# Mutations in a nanobody against a DUF3630 family protein

A lone arginine stands among acidic side chains on one helix of the target site. The target is a DUF3630 family protein from Flavobacteriales, and the binder is a 125-residue nanobody. All complexes described here are modelled, and all outcomes are predicted from them rather than measured.

Target sequence: MEINEQELTFNIPHDMHEEDWRDLIETFKILPNWKGIEPDGSNYWFGKEDDNIYIKAHITYSGLVIEGNMPDPIWARWILEFIEKATESLGFEVESIYHK

Starting nanobody: EVQLVESGGGLVQPGGSLRLSCAASGVTFGPNIMGWFRQAPGKGREFVATHKISSEGSRTNYADSVKGRFTISRDNAGNSVYLQMNSLRAEDTAVYYCLFRQRLEEPPSYLVHYWGQGTQVTVSS

Predicted starting complex, target first:
Amino acid sequence: MEINEQELTFNIPHDMHEEDWRDLIETFKILPNWKGIEPDGSNYWFGKEDDNIYIKAHITYSGLVIEGNMPDPIWARWILEFIEKATESLGFEVESIYHK
Amino acid sequence: EVQLVESGGGLVQPGGSLRLSCAASGVTFGPNIMGWFRQAPGKGREFVATHKISSEGSRTNYADSVKGRFTISRDNAGNSVYLQMNSLRAEDTAVYYCLFRQRLEEPPSYLVHYWGQGTQVTVSS
Repeated sequence: MEINEQELTFNIPHDMHEEDWRDLIETFKILPNWKGIEPDGSNYWFGKEDDNIYIKAHITYSGLVIEGNMPDPIWARWILEFIEKATESLGFEVESIYHK
Repeated sequence: EVQLVESGGGLVQPGGSLRLSCAASGVTFGPNIMGWFRQAPGKGREFVATHKISSEGSRTNYADSVKGRFTISRDNAGNSVYLQMNSLRAEDTAVYYCLFRQRLEEPPSYLVHYWGQGTQVTVSS
């Protein structure tokens, strides 16, 4: 199965209120293969950056960035679950955004 | 135990209005979200509108496709949520599900979601 570099940015703002961050973190924990939170606040799934396969989430001024090395089918399925669960947990429509 | 009772669905012509209601029982006091998602045949469940109660007050959110046409509201006790749907279109045809979402602070803390049974809204000539 071919492993590709993956990256998407989402409309989850860096300045959400603390309660919203708690809800997002709880959402991260229920997504498949959660591996924990690093001291810089990044969350990981499947592995860490030293591994062949991983997903990483970290916040930027442009929004929440989710990136990693993953086979396309597994990535696509995981991202759809993230969108669904995050929307339900945060109470607004979570969707990918495009920046030039 | 939490129970959600939905009502207000039906058949309506394009341009018409409906009001959905969802009453929650067995709920505990605290921060929560109540709202509406919908599912059309052959599609996934999609976000419609939510009303969030938190320590910082309340807020509402709407899907872009329903902004200006749908209004979510909540009774004083916060146990019921309503969706006023105006200017209905054929693409609004779906089963509408009520959501009640709450974070439980039991170790470990986790989110719970409760869903209603769904109420059919059909917009047709």

Numbering runs sequentially along each chain, without an antibody scheme. Each candidate is made from, and compared with, the incumbent, the best design so far.

## R101I and L111N

In CDR3, R101 forms a salt bridge with target D23 and a hydrogen bond to the S89 backbone, while L111 rests against target E26. With R101I and L111N, the modelled complex seems far more loosely bound. No reliable pose emerges, and the effects of the two mutations cannot be separated.

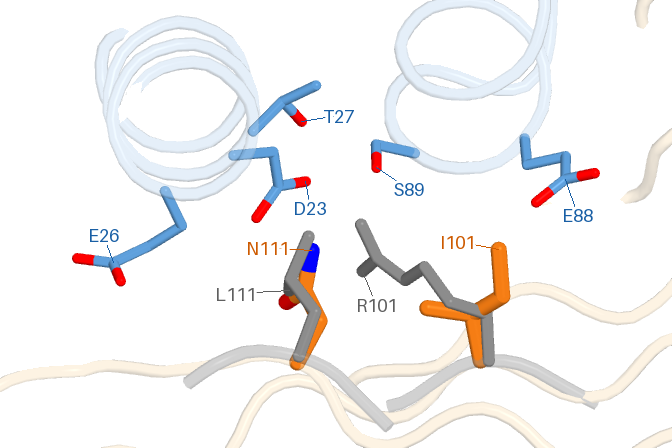
R101I and L111N are overlaid on the earlier pose, with old side chains gray, new ones orange, and target residues, including D23, E26 and S89, blue. The close-ups each come from a single predicted structure, whose polar contacts are dashed; the description keeps to bonds found in a majority of the models.

## S54Q

S54 in CDR2 hydrogen-bonds to target E19. With S54Q in place, predicted binding stays about level, and the mutation is not kept. Glutamine reaches target D20 instead, apparently exchanging one polar contact for a comparable one.

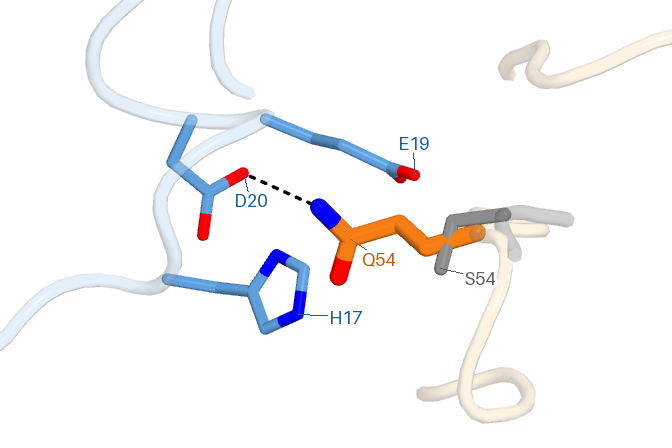
S54Q is shown with target H17, E19 and D20.

## L111D

Binder L111 lies against target E26. When L111D is applied, contact with the target is expected to weaken greatly. The binder has no dependable placement, plausibly because a carboxylate is repelled by this acidic helix.

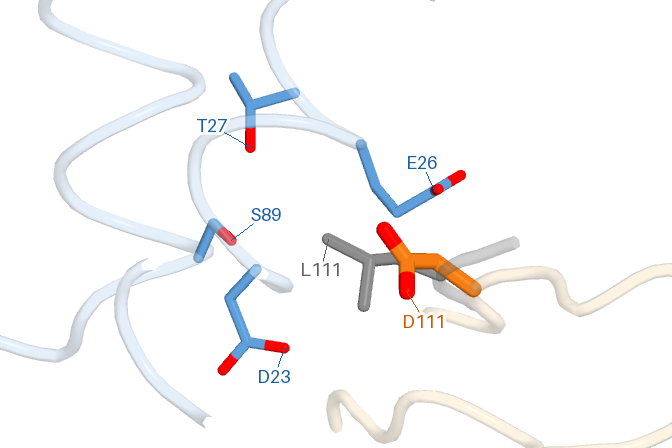
L111D is shown with target D23, E26, T27 and S89.

## S54T, S55N and R103Q

Both CDR2 serines hydrogen-bond to target E19, while R103 in CDR3 lies along target R22 and pairs with D23. Together, the mutations are predicted to be strongly affinity-reducing. The pose is too uncertain to explain why, although glutamine cannot form the salt bridge.

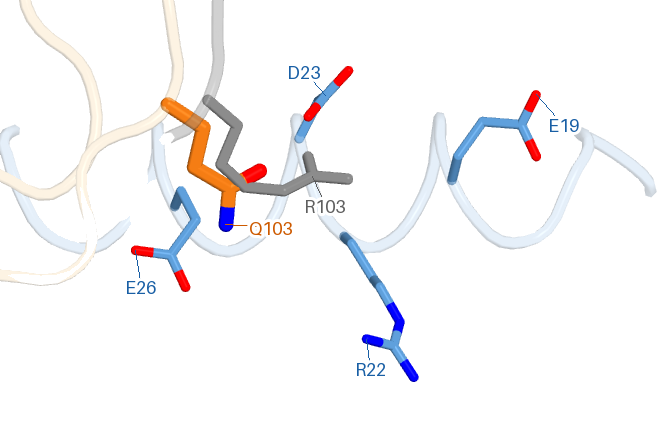
R103Q is shown with target E19, R22, D23 and E26.

## T50Q, K52N and S54K

In CDR2, T50 hydrogen-bonds to the target G91 backbone, K52 pairs with target D20 and D23, and S54 bonds to target E19. If the binder undergoes these mutations, its complex is predicted to form far less readily. No clear pose results. Removing the charge between two aspartates is one possible cause.

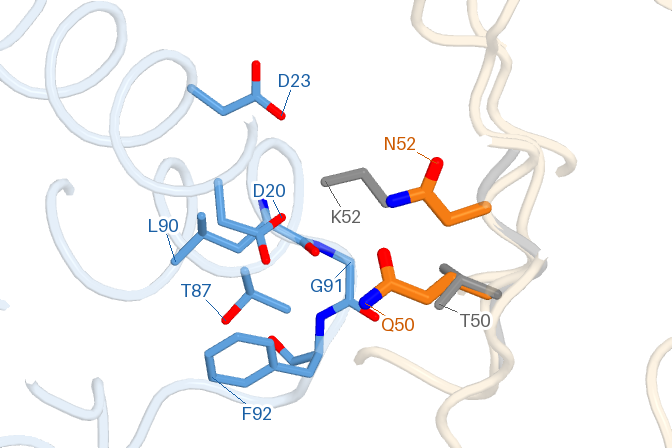
T50Q and K52N are overlaid on the earlier pose near target D20, D23 and G91.

## T50L and S55G

Binder T50 and S55 hydrogen-bond to target G91 and E19, respectively. For this variant, computed affinity decreases relative to the incumbent. Leucine touches target T87 and G91 without the hydrogen bond, and glycine keeps no stable contact. The added packing probably fails to repay the polar losses.

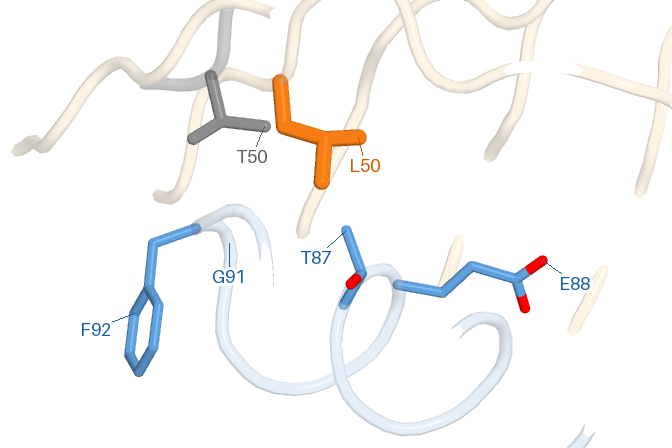
T50L is shown with target T87, E88, G91 and F92.

## S54Q, S55T and E56D

The two CDR2 serines engage target E19, and neighboring E56 touches and hydrogen-bonds to target H17. With all three mutations, the modelled complex seems more tightly bound, and this candidate becomes the incumbent.

Q54 bonds to target D20, T55 keeps the bonds to target E19 while adding packing, and D56 only rests against target H17. Since S54Q alone is neutral, the gain probably involves the other mutations, perhaps through threonine's extra methyl group.

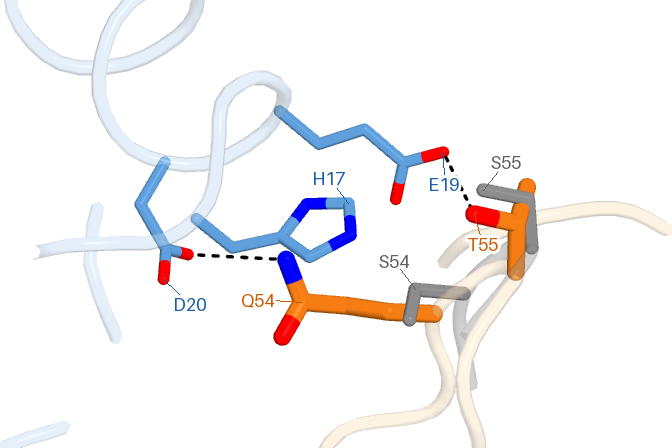
S55T and S54Q are shown with target H17, E19 and D20.

## F29S and H113F

F29 in CDR1 has no persistent target contact, while H113 in CDR3 leans on target E88. With F29S and H113F in place, predicted binding rises, and both are carried forward. S29 remains disengaged, whereas F113 covers target E88 and S89. Broader packing by the nonpolar ring is a likely contributor, though neither mutation is tested alone.

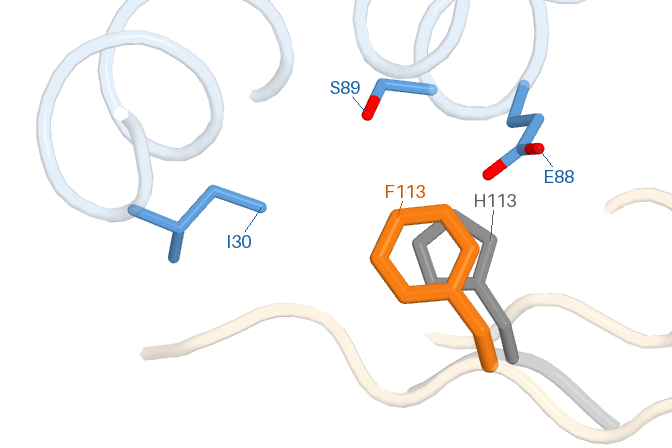
H113F is shown with target I30, E88 and S89.

## I33Y, R101K and R103K

I33 in CDR1 grazes target residues E88 to G91. Binder R101 and R103 both pair with target D23 and bond to the S89 and R22 backbones, respectively. When these mutations are applied, contact is expected to weaken.

Y33 adds hydrogen bonds to the target E88 and G91 backbones, and K101 retains the polar contacts, but K103 scarcely reaches its partners. That loss may outweigh the new bonds.

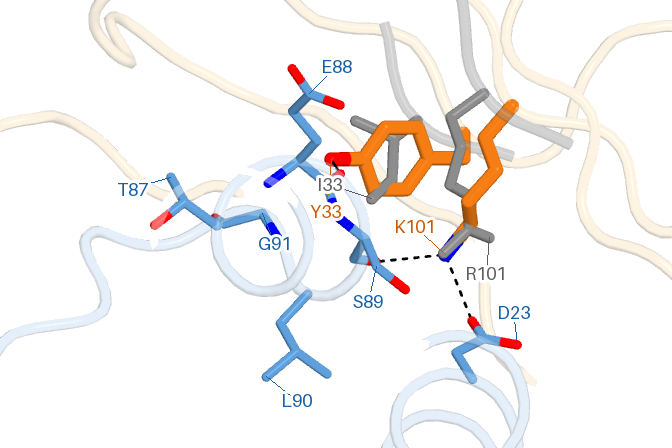
I33Y and R101K are shown with target D23, E88, S89 and G91.

## T55R, R103T and F113R

Binder T55 holds target E19, R103 spans target R22 and D23, and F113 covers target E88 and S89. The combination is predicted to be affinity-reducing.

R55 and R113 form salt bridges with target E19 and E88, but also approach the positive target residues R22 and K85. T103 offers target D23 a hydrogen bond in place of a salt bridge. Repulsion and this exchange may offset the new ion pairs.

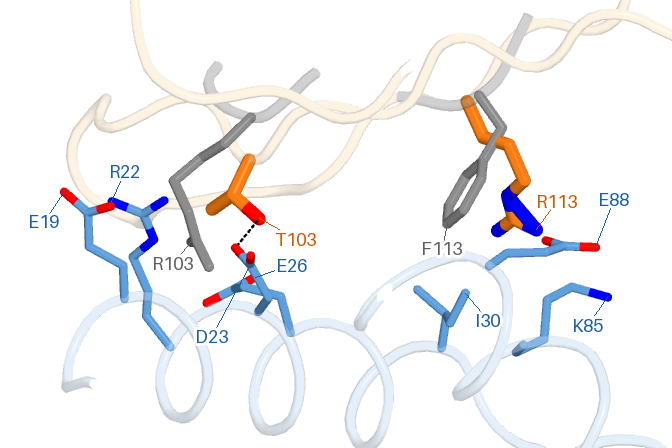
R103T and F113R are shown with target R22, D23, K85 and E88.

## R103K

Binder R103 lies against target R22, bonds to its backbone and pairs with D23. If the binder undergoes R103K alone, its complex is predicted to form far less readily.

Lysine loses these interactions but stays near the like charge of R22, and binder E105 loses its own salt bridge to R22. Positive charge therefore seems insufficient. Arginine's flat guanidinium group can lie against another arginine while donating several hydrogen bonds, which may explain the preference.

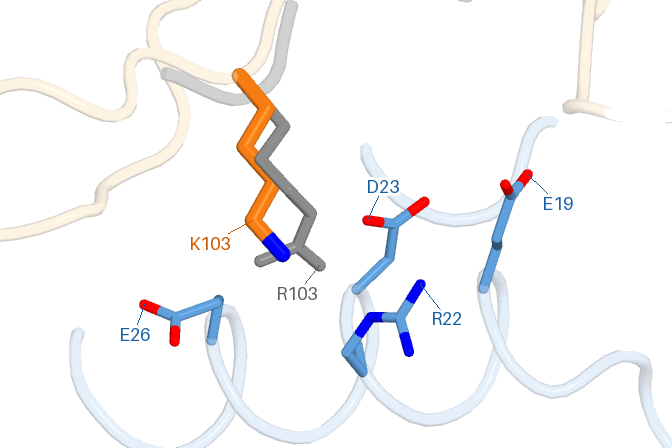
R103K is shown with target E19, R22, D23 and E26.

## L99V and R101Y

In CDR3, L99 touches target E88, and R101 links target D23 and S89. For this variant, computed affinity decreases sharply relative to the incumbent. The shorter valine loses contact, and tyrosine lies against target E88 and S89 without arginine's polar bonds. Binder framework residues F37 and F47 also lose some packing, suggesting a disturbed fit.

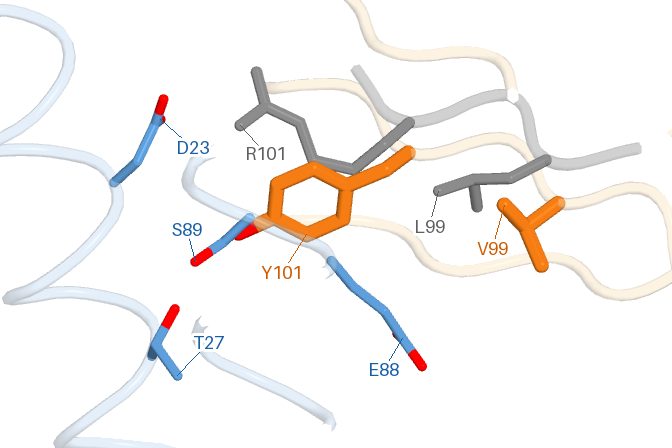
R101Y and L99V are shown with target D23, T27, E88 and S89.

## Q54S, T55S and F113H

These reversions replace binder Q54 and T55, which press against target E19, and F113, which covers target E88 and S89. With them, the modelled complex seems more loosely bound. S55 keeps its hydrogen bonds, but S54 and H113 only brush the target. Packing at these positions thus appears to matter collectively.

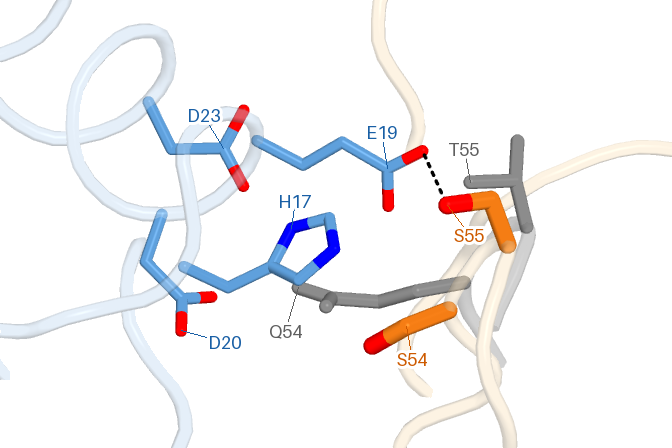
T55S and Q54S are shown with target H17, E19, D20 and D23.

## P31F and R103P

P31 in CDR1 grazes target E19, while binder R103 engages target R22 and D23. With P31F and R103P in place, predicted binding falls steeply. Neither new residue makes a lasting contact, and binder E105 releases target R22. Proline removes the salt bridge and may also distort CDR3.

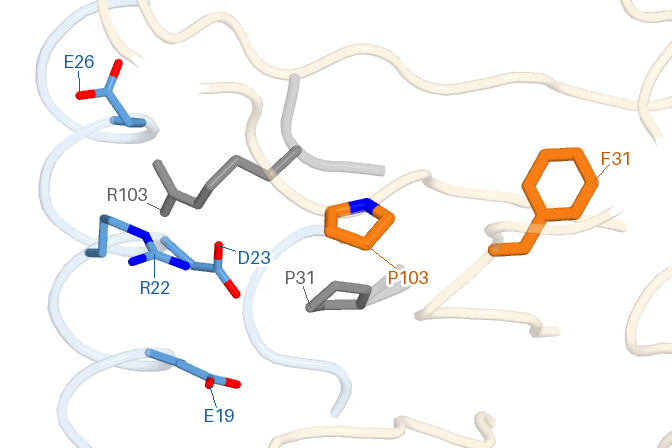
R103P and P31F are shown with target E19, R22, D23 and E26.

## R103D and E105Y

In CDR3, R103 pairs with target D23 and E105 with target R22. When both mutations are applied, contact is expected to weaken greatly. D103 pairs with target R22 but sits near negative D23, and Y105 finds no steady partner. Complementing the target's arginine apparently brings conflict with the adjacent acid.

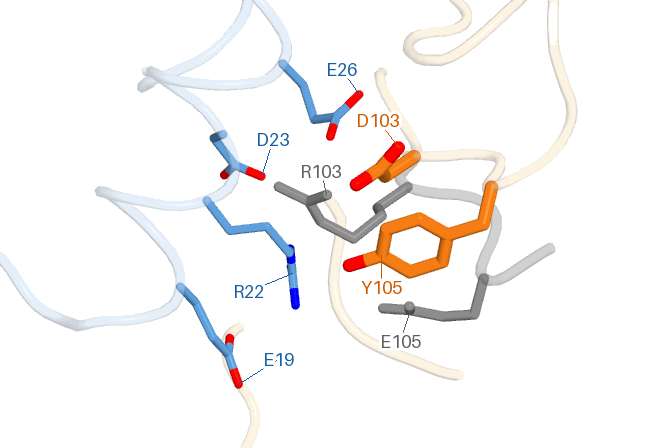
R103D and E105Y are shown with target E19, R22, D23 and E26.

## R101S

Binder R101 pairs with target D23, touches S89 and bonds to its backbone. R101S is predicted to be affinity-enhancing, and this candidate becomes the incumbent.

Serine gives up the salt bridge and bonds to the target E88 backbone, while binder I33 and K52 gain packing against target S89 and L90, respectively. A small polar residue may let the surfaces settle closer, with binder K52 and R103 still satisfying target D23.

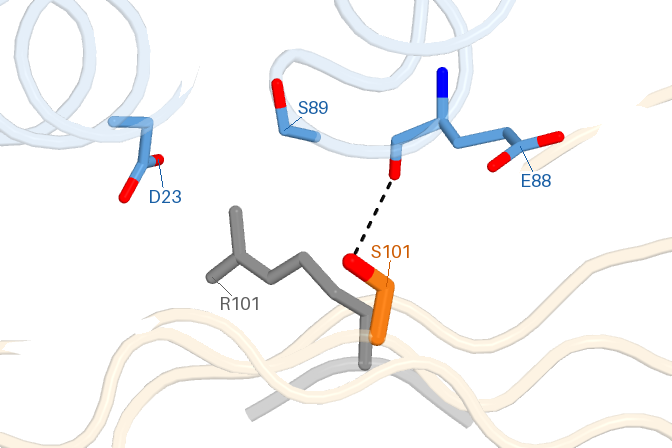
R101S is shown with target D23, E88 and S89.

## K52W and L99N

Binder K52 engages target D20, D23 and L90, and L99 touches target E88. If the binder undergoes these mutations, its complex is predicted to form far less readily. The pose changes, placing W52 against target M1 and P73, and N99 against target L80. Losing both the charge pairing and the leucine packing plausibly destabilizes the original arrangement.

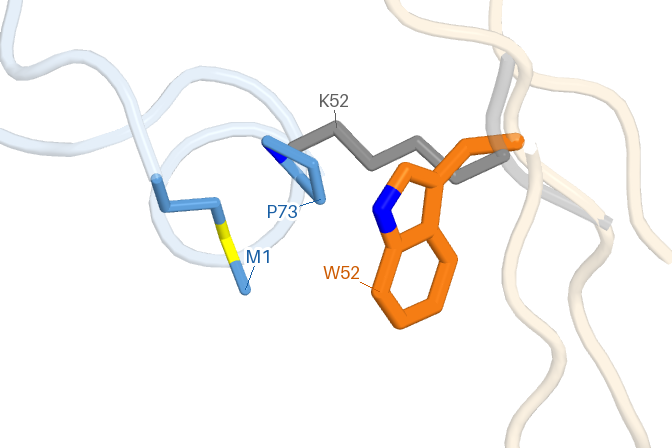
K52W is shown near target M1 and P73, with the old binder overlaid on the new pose.

## The design carrying F29S, S54Q, S55T, E56D, R101S and H113F

The R101S candidate is the best overall. Its interface is modelled with confidence, and its predicted binding is far better than that of the starting nanobody.

Final sequence: EVQLVESGGGLVQPGGSLRLSCAASGVTSGPNIMGWFRQAPGKGREFVATHKIQTDGSRTNYADSVKGRFTISRDNAGNSVYLQMNSLRAEDTAVYYCLFSQRLEEPPSYLVFYWGQGTQVTVSS

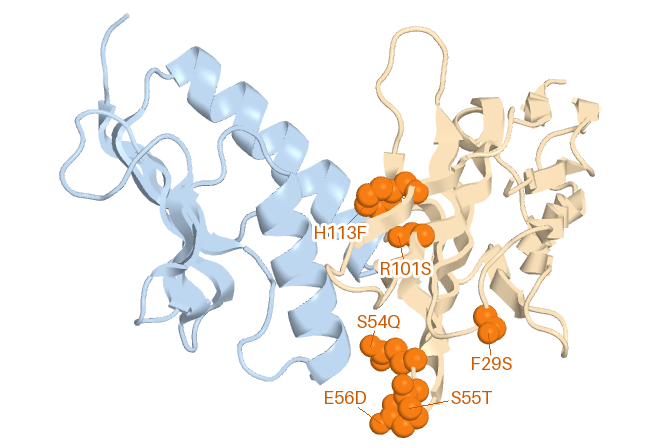
The whole final complex shows the target in pale blue, the binder in pale orange, and side chains differing from the start as orange spheres.

## What the target asks of a binder

Along the acidic helix, the predictions favor precisely placed positive charges: binder K52 between target D20 and D23, R59 beside D20, and specifically arginine at binder position 103, against target R22 and D23. Binder Q54, T55 and D56 are favored as a set that combines hydrogen bonds with packing around target H17, E19 and D20.

From target K85 to E93, the favored design relies on packing and backbone hydrogen bonds. Binder F37, F47, L99, F113 and W115 supply nonpolar surface, while small hydroxyl-bearing T50 and S101 reach the backbone.

The predictions disfavor an acid in place of binder L111 and even the conservative lysine at 103. Combinations that replace binder K52, shorten L99 or enlarge T50 also fare poorly, as do those that create a salt bridge beside a like charge.